# Reshaping a nanobody against a Kp4 domain protein

The target was a killer toxin Kp4 domain-containing protein from leotiomyceta.

Target sequence: MRYSVLLVLAAGLLAEAATLDNCRGGLTYCGQGLLRKGNYYADIINSLSAAGQSTDQDHVNFSLFLCRGNDDVPFQRFCGAGRCVDGGAGRSDYCS

Starting nanobody, numbered sequentially along the chain: DVQLVESGGGLVQPGGSLRLSCAASGFIDSIYFLGWFRQAPGKEREFIGAIRIRLGDTFYAVSVKGRFTISRDNSKNTLYLQMNSLRPEDTAVYYCAALMAVPGPSGYFTYYWGQGTLVTVSS

The predicted pose of the binder on its target:
């Protein structure tokens, strides 16, 4: 029962943990970074499609997206396979 | 390390309906998104829709929104695509796809694909 209470809290935490950190408004992110940060896959796909871009694995991971502070991440450019670089904490990502 | 097998494709008249199935097996607990793509002759593979495994929410490409519905049977590890109000431009090979994180220093995400099932919408 004590661990059952913890499991209920953990189950609640697992549901809440599925809601991860939002991207910081005004920064540009690699798609792979957005995917690790939160559930941005839907937003990435919609942004690529709206921009007439491929939705293949390379475009999902290695494109730059502008964060508007929540789920709105407009496509900026495709960097090329493996060419999207994490700019570090508090800084925009960039193409190499 | 995940296997995806599509079924349910066939010939249908415009305005008709079809239901596709995707049976998932293997390392299915690590699937981030499970969804559908399609590829018409001479075109690139096009995203259709997906379900987020952890939360169960769905999203769709604009071209199919309101006509196609994704659902999942967790007890059978089966993803469904209900296609209604079918049009000739929906003719394509439909692929089930799983988005999974690749472990290791790359840190990127990859698709695992099924073999595809053909849907033909024609008079």
């Amino acid at each position: 029962m004590r661990y059952s209470v913890l499991l209920v809290l953990a189950a609640g935490l697992l549901a809440e943990a599925a809601t991860l950190d939002n991207c910081r408004g005004g920064l540009t992110y690699c798609g792979q970074g957005l995917l690790r940060k939160g559930n941005y896959y839907a937003d990435i796909i919609n942004s690529l499609s709206a921009a007439g871009q491929s939705t293949d694995q390379d475009h999902v991971n290695f494109s730059l997206f502008l964060c508007r502070g929540n789920d709105d991440v407009p496509f900026q450019r495709f960097c090329g396979a493996g060419r999207c670089v994490d700019g570090g904490a508090g800084r925009s990502d960039y193409c190499s | 390390d995940v296997q995806l097998v599509e079924s349910g494709g066939g010939l249908v008249q415009p305005g008709g309906s079809l239901r596709l199935s995707c049976a998932a097996s293997g390392f299915i607990d690590s699937i981030y998104f499970l969804g559908w793509f399609r590829q018409a002759p001479g075109k690139e593979r096009e995203f259709i829709g997906a379900i987020r495994i952890r939360l169960g929410d769905t999203f769709y490409a604009v071209s199919v929104k309101g006509r196609f519905t994704i659902s999942r049977d967790n007890s059978k590890n089966t993803l469904y695509l209900q296609m209604n109000s079918l049009r000739p431009e929906d003719t394509a090979v439909y692929y089930c796809a799983a988005l999974m994180a690749v472990p290791g220093p790359s840190g990127y995400f990859t698709y695992y694909w099924g073999q595809g099932t053909l849907v033909t919408v024609s008079s």

All structures and binding changes described here were computed by a model, not measured.

## CDR3 and CDR2 around the target's Tyr41

Round 1 examined Y111F. The binder's Tyr111 lay against target Tyr41, Asp56 and Gln57, and hydrogen-bonded to Tyr41, the Thr55 backbone and, through its own backbone, Gln57. Predicted binding was greatly diminished, so the starting design stayed. No reliable complex emerged. Phenylalanine lacks only the hydroxyl, which suggested that this group helped anchor CDR3.

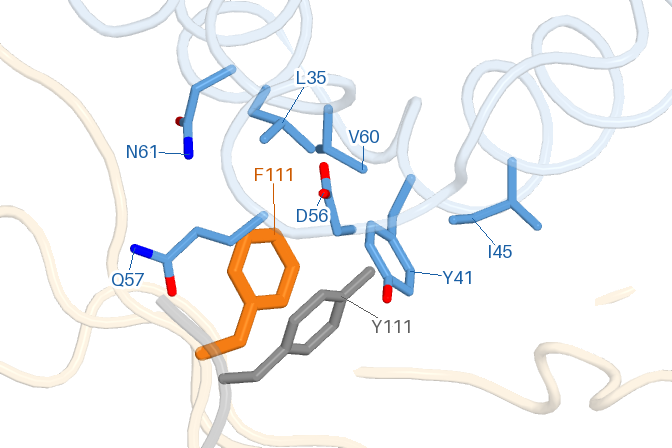
Y111F near target Tyr41 and Gln57, with the old side chain gray, the new one orange and target residues blue. The close-ups each come from a single predicted structure, whose polar contacts are dashed; the text goes by what most predictions agree on, which may be fewer bonds.

Round 2 tried R52Y in CDR2, where the arginine rested on target Asn39. For predicted binding the replacement was beneficial, and it became the running best. Tyr52 kept that packing and hydrogen-bonded to the backbone of target Asn39 and Tyr41, while some contacts elsewhere shifted. A rigid ring probably presented a polar group to that backbone better than a flexible arginine could.

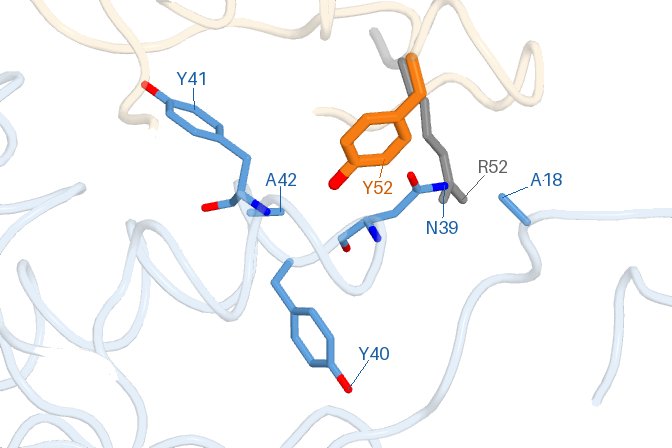
R52Y beside target Asn39, Tyr40 and Tyr41.

Round 3 combined F33D+Y52R+R54K. The binder's Phe33 leaned on target Tyr41, Tyr52 held its new backbone bonds, and Arg54 grazed target Leu20. The variant was predicted to engage far less tightly than the running best and was dropped. It could not be placed with confidence. Undoing the previous gain and putting a carboxylate against an aromatic ring may both have contributed.

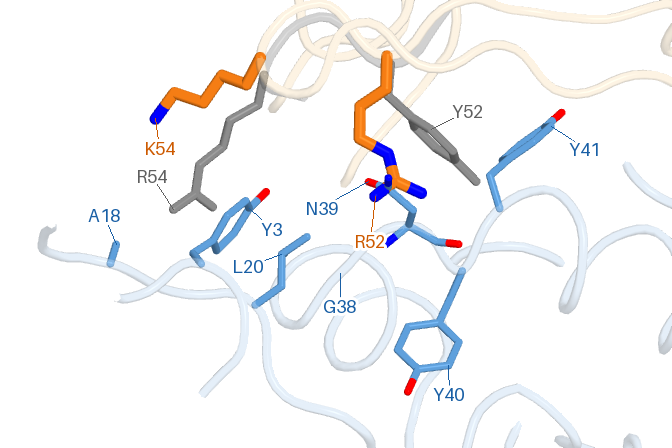
Y52R and R54K near target Leu20, Asn39 and Tyr41, with the variant laid onto the earlier pose.

Round 4 brought L55Y+F59P+Y108D. On the target, binder Leu55 had touched Leu20, Phe59 had covered Tyr41 and Ala42, and Tyr108 had met Asn61 and Phe62. Computed affinity worsened sharply, and the set was discarded. With no dependable pose, the cause was uncertain, though removing aromatic packing and forcing proline into a strand were plausible culprits.

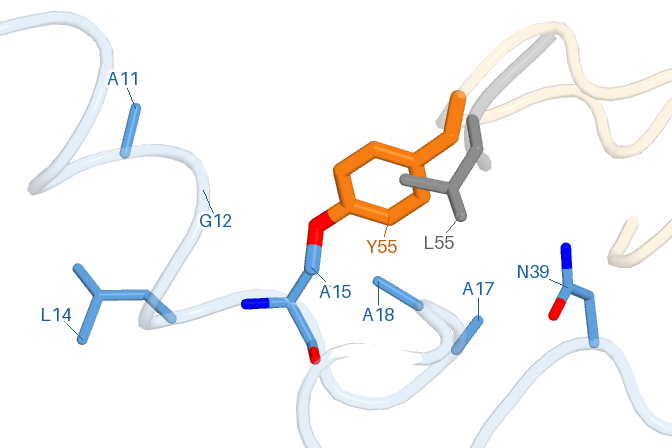
L55Y near target Ala15, Ala18 and Asn39.

Round 5 tested Y32F+F33D+T110Y. The binder's Tyr32 touched target Leu35 and bonded to the Gly38 and Tyr40 backbone, while Phe33 met target Tyr41 and Thr110 bonded to target Gln57. Modelled association seemed to deteriorate severely, leaving the running best unchanged. No convincing binding mode remained. The missing hydroxyl, the new charge or the added bulk could each have been responsible.

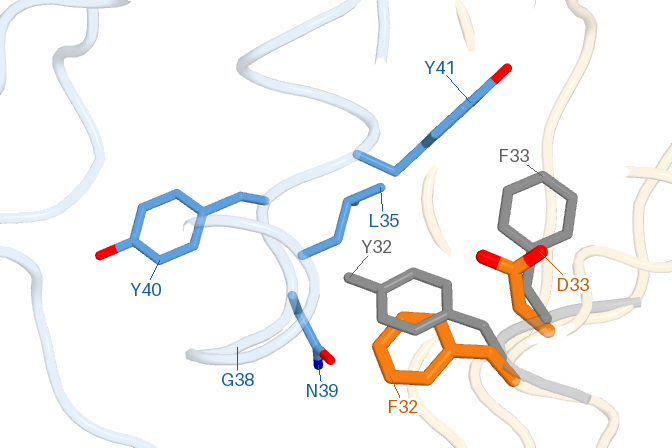
Y32F and F33D, superposed on the earlier pose, near target Leu35, Gly38 and Tyr41.

Round 6 examined Y111E, replacing the binder tyrosine that lay against target Tyr41 and Gln57. Predicted binding was again greatly diminished, and tyrosine stayed. The model found no trustworthy arrangement. Polarity alone apparently could not stand in for a ring carrying a hydrogen-bond donor.

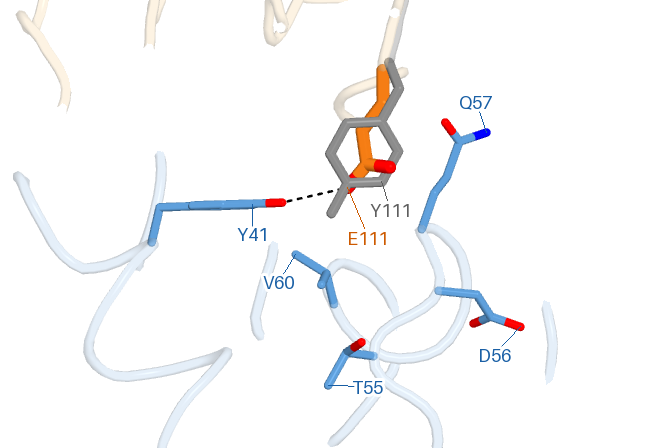
Y111E among target Tyr41, Thr55, Asp56 and Gln57.

## CDR1 and the CDR3 contacts near the target's Arg36

Round 7 introduced F33W+A101P+T110K. The binder's Phe33 sat on target Tyr41, Ala101 had no lasting partner, and Thr110 bonded to target Gln57. The combination was beneficial for predicted binding and became the running best. Trp33 stayed on target Tyr41, Pro101 brushed target Arg36, and Lys110 lay along target Gln57 without the hydrogen bond. Binder Tyr52 also gained a bond to the target's Ala42 backbone. A broader ring or a stiffer loop may have helped, but neither was tested alone.

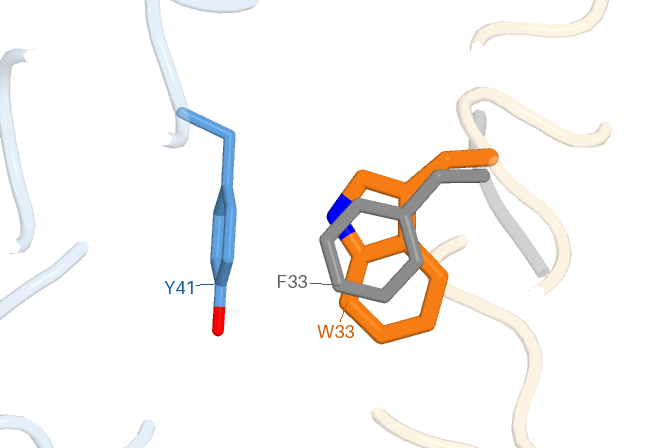
F33W against target Tyr41.

Round 8 tried G107Y+F109S. The binder's Gly107 backbone bonded to target Arg36, and Phe109 nestled against target Gln32, Leu35 and Arg36 while its backbone bonded to Asn61. This variant was expected to bind far less tightly than the running best and was set aside. Its placement was unresolved. Serine probably left the helix surface uncovered, and tyrosine may have crowded the loop.

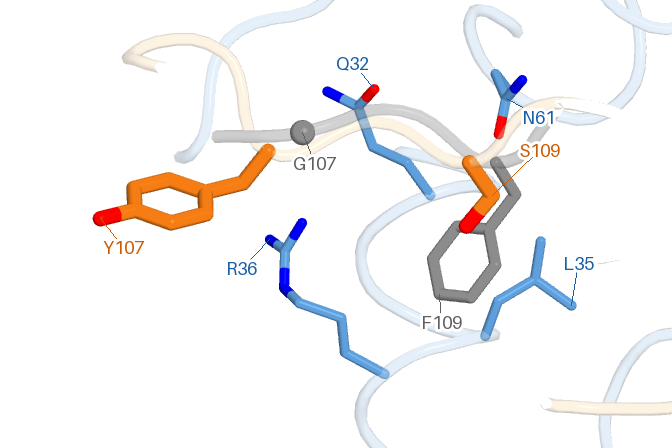
G107Y and F109S near target Gln32, Leu35, Arg36 and Asn61.

## The loops around the target's Asn39

Round 9 made D57L, at a binder aspartate that touched target Met1. Computed affinity was roughly maintained, and the replacement was not kept. Leu57 only skimmed target Glu16 and Asn39, suggesting a peripheral site with little hydrophobic surface to bury.

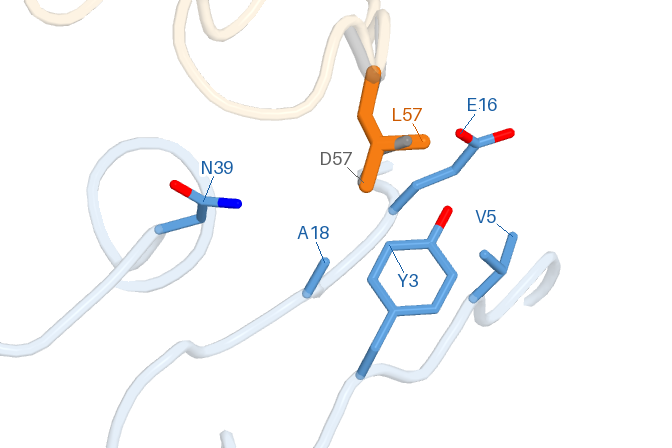
D57L near target Glu16 and Asn39, with the old binder laid onto the new pose.

Round 10 combined Y32V+L55H+Y111F. The binder's Tyr32 engaged target Leu35, Gly38 and Tyr40, Leu55 grazed target Asn39, and Tyr111 held target Tyr41 and Gln57. Association seemed to deteriorate steeply in the model, so the running best stood. No credible pose was found. Y111F had been damaging alone and might have sufficed here.

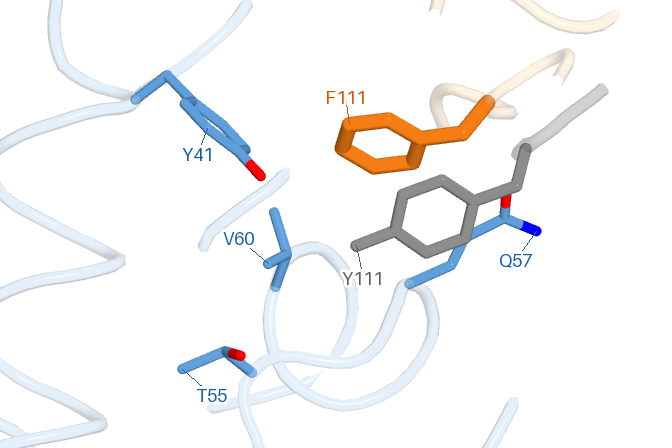
Y111F beside target Tyr41, Thr55 and Gln57.

Round 11 examined L55D+D57E, where binder Leu55 barely reached target Asn39 and Asp57 touched target Met1. Predicted binding was enhanced, and the pair joined the running best. Both new carboxylates hydrogen-bonded to target Asn39, and binder Tyr111 recovered its bond to the target's Thr55 backbone. Acceptors plausibly suited the asparagine amide, although the two contributions were not separated.

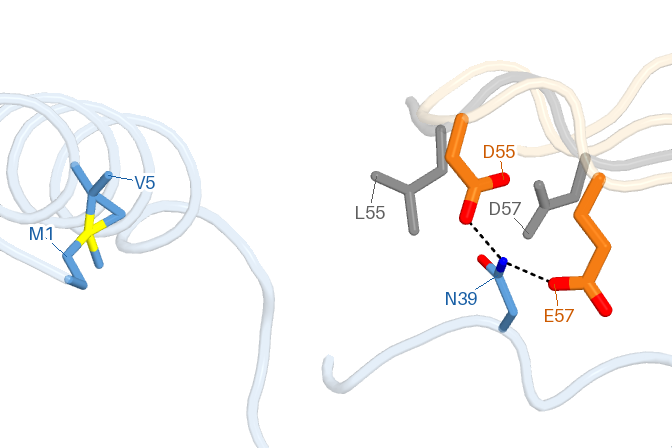
L55D and D57E with target Met1, Val5 and Asn39.

Round 12 tested Y32A+W33Y. The binder's Tyr32 touched target Leu35 and bonded to the Gly38 and Tyr40 backbone, and Trp33 covered target Tyr41. The pair was detrimental to predicted binding and was rejected. Ala32 made no persistent contact. Tyr33 packed against and bonded to target Asn39 and Tyr41, but binder Tyr52 lost its hold on target Tyr41 and Ala42. The new bonds apparently did not repay those losses.

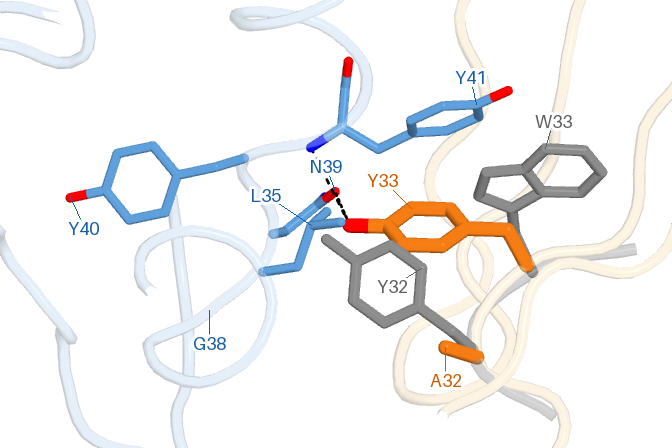
Y32A and W33Y near target Leu35, Gly38, Asn39 and Tyr41.

Round 13 brought R54H+E57S+G104E. The binder's Arg54 and Glu57 both bonded to target Asn39, whereas Gly104 had no regular partner. The variant was predicted to engage about as tightly as the running best, which was retained. His54 and Glu104 found no stable contact, and Ser57 just brushed target Asn39. The lost bonds thus looked dispensable, perhaps because binder Asp55 remained.

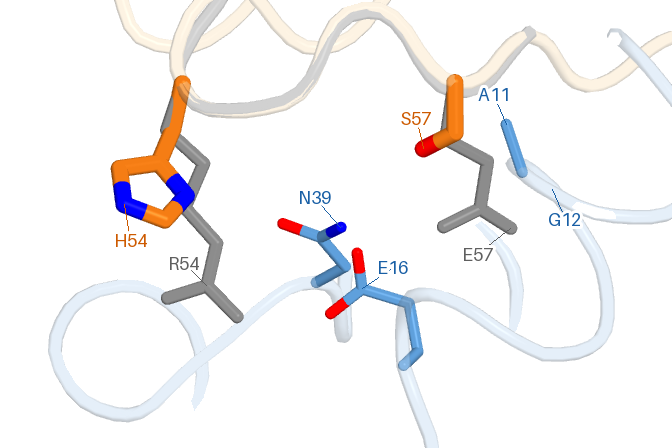
R54H and E57S near target Glu16 and Asn39, with the old binder superposed on the new pose.

## CDR3 across the target's helices

Round 14 tried S106Y+Y111V. The binder's Ser106 lightly touched target Gln32 and Arg36, and Tyr111 bridged target Tyr41, Thr55 and Gln57. Computed affinity worsened greatly, and neither replacement was kept. Tyr106 merely grazed target Arg36. Val111 held target Gln57 but lost Tyr41 and Thr55, probably being too short and lacking a hydroxyl, and binder Lys110 slipped off Gln57.

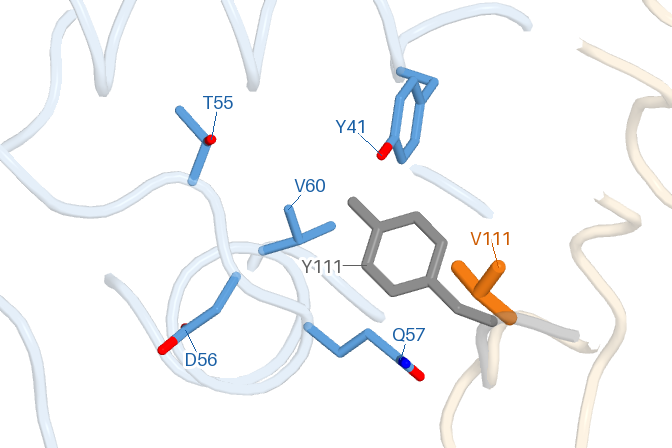
Y111V among target Tyr41, Thr55 and Gln57.

Round 15 paired L99V+Y111F, at binder residues that both pressed on target Tyr41. Modelled association seemed to deteriorate markedly, and the running best stood. Val99 no longer reached the target consistently. Phe111 still packed against target Tyr41 and Gln57 but lost the bonds to Tyr41 and Thr55, again suggesting that the ring alone was insufficient.

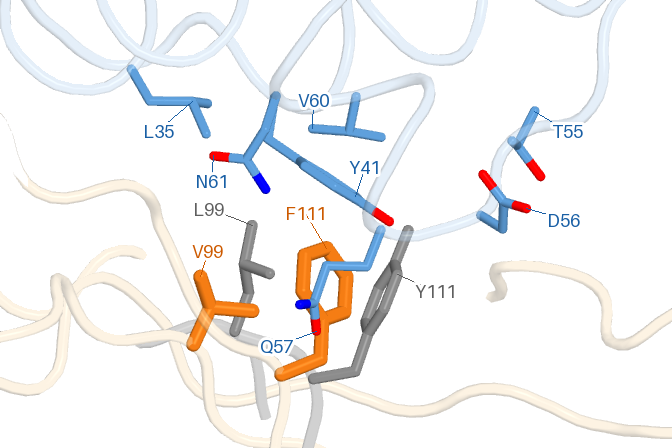
L99V and Y111F near target Leu35, Tyr41, Thr55 and Gln57.

Round 16 examined Y32L+F109E. Both binder rings touched target Leu35, with Tyr32 also bonding to the target backbone and Phe109 covering target Gln32 and Arg36. Predicted binding was greatly diminished, and the pair was dropped. No reliable complex was obtained. Losing the hydroxyl and bringing a charge against a leucine were both likely costs.

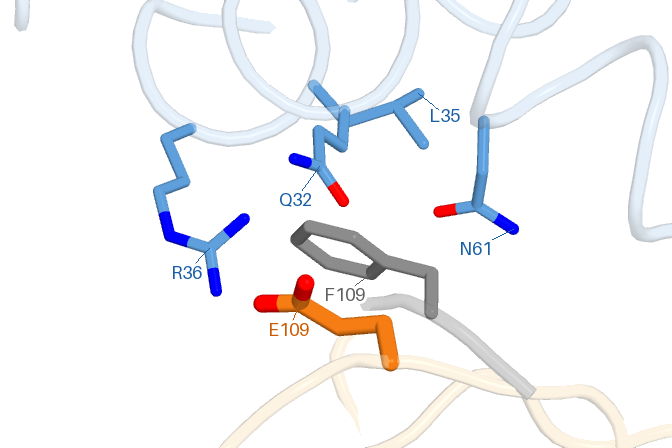
F109E, laid onto the earlier pose, near target Gln32, Leu35 and Arg36.

## The whole interface

The best design came from round 11 and carried F33W+R52Y+L55D+D57E+A101P+T110K. It was predicted to bind far better than the start, with a confidently modelled interface.

Final sequence: DVQLVESGGGLVQPGGSLRLSCAASGFIDSIYWLGWFRQAPGKEREFIGAIYIRDGETFYAVSVKGRFTISRDNSKNTLYLQMNSLRPEDTAVYYCAALMPVPGPSGYFKYYWGQGTLVTVSS

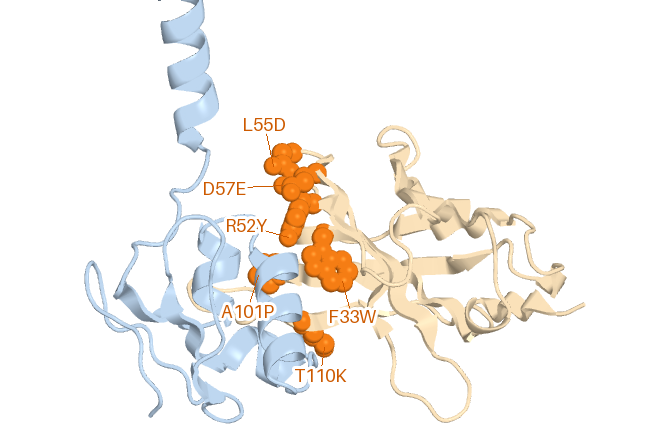
The final complex, with the target pale blue, the binder pale orange and side chains differing from the start as orange spheres.

The predictions favored surrounding target Tyr41 with large binder side chains: Trp33, Phe47, Tyr52, Phe59, Leu99 and Tyr111. Single replacements gave the clearest support to tyrosine at 52 and 111, where a ring could pack while its hydroxyl reached the target backbone. Combined replacements suggested, less directly, keeping binder Tyr32, Gly107, Tyr108 and Phe109. Near target Asn39, the predictions favored polar partners such as binder Asp55, while positions 54 and 57 tolerated change. They disfavored removing the Tyr111 hydroxyl, and every design that traded an interface aromatic for a small or acidic residue was predicted to bind more weakly.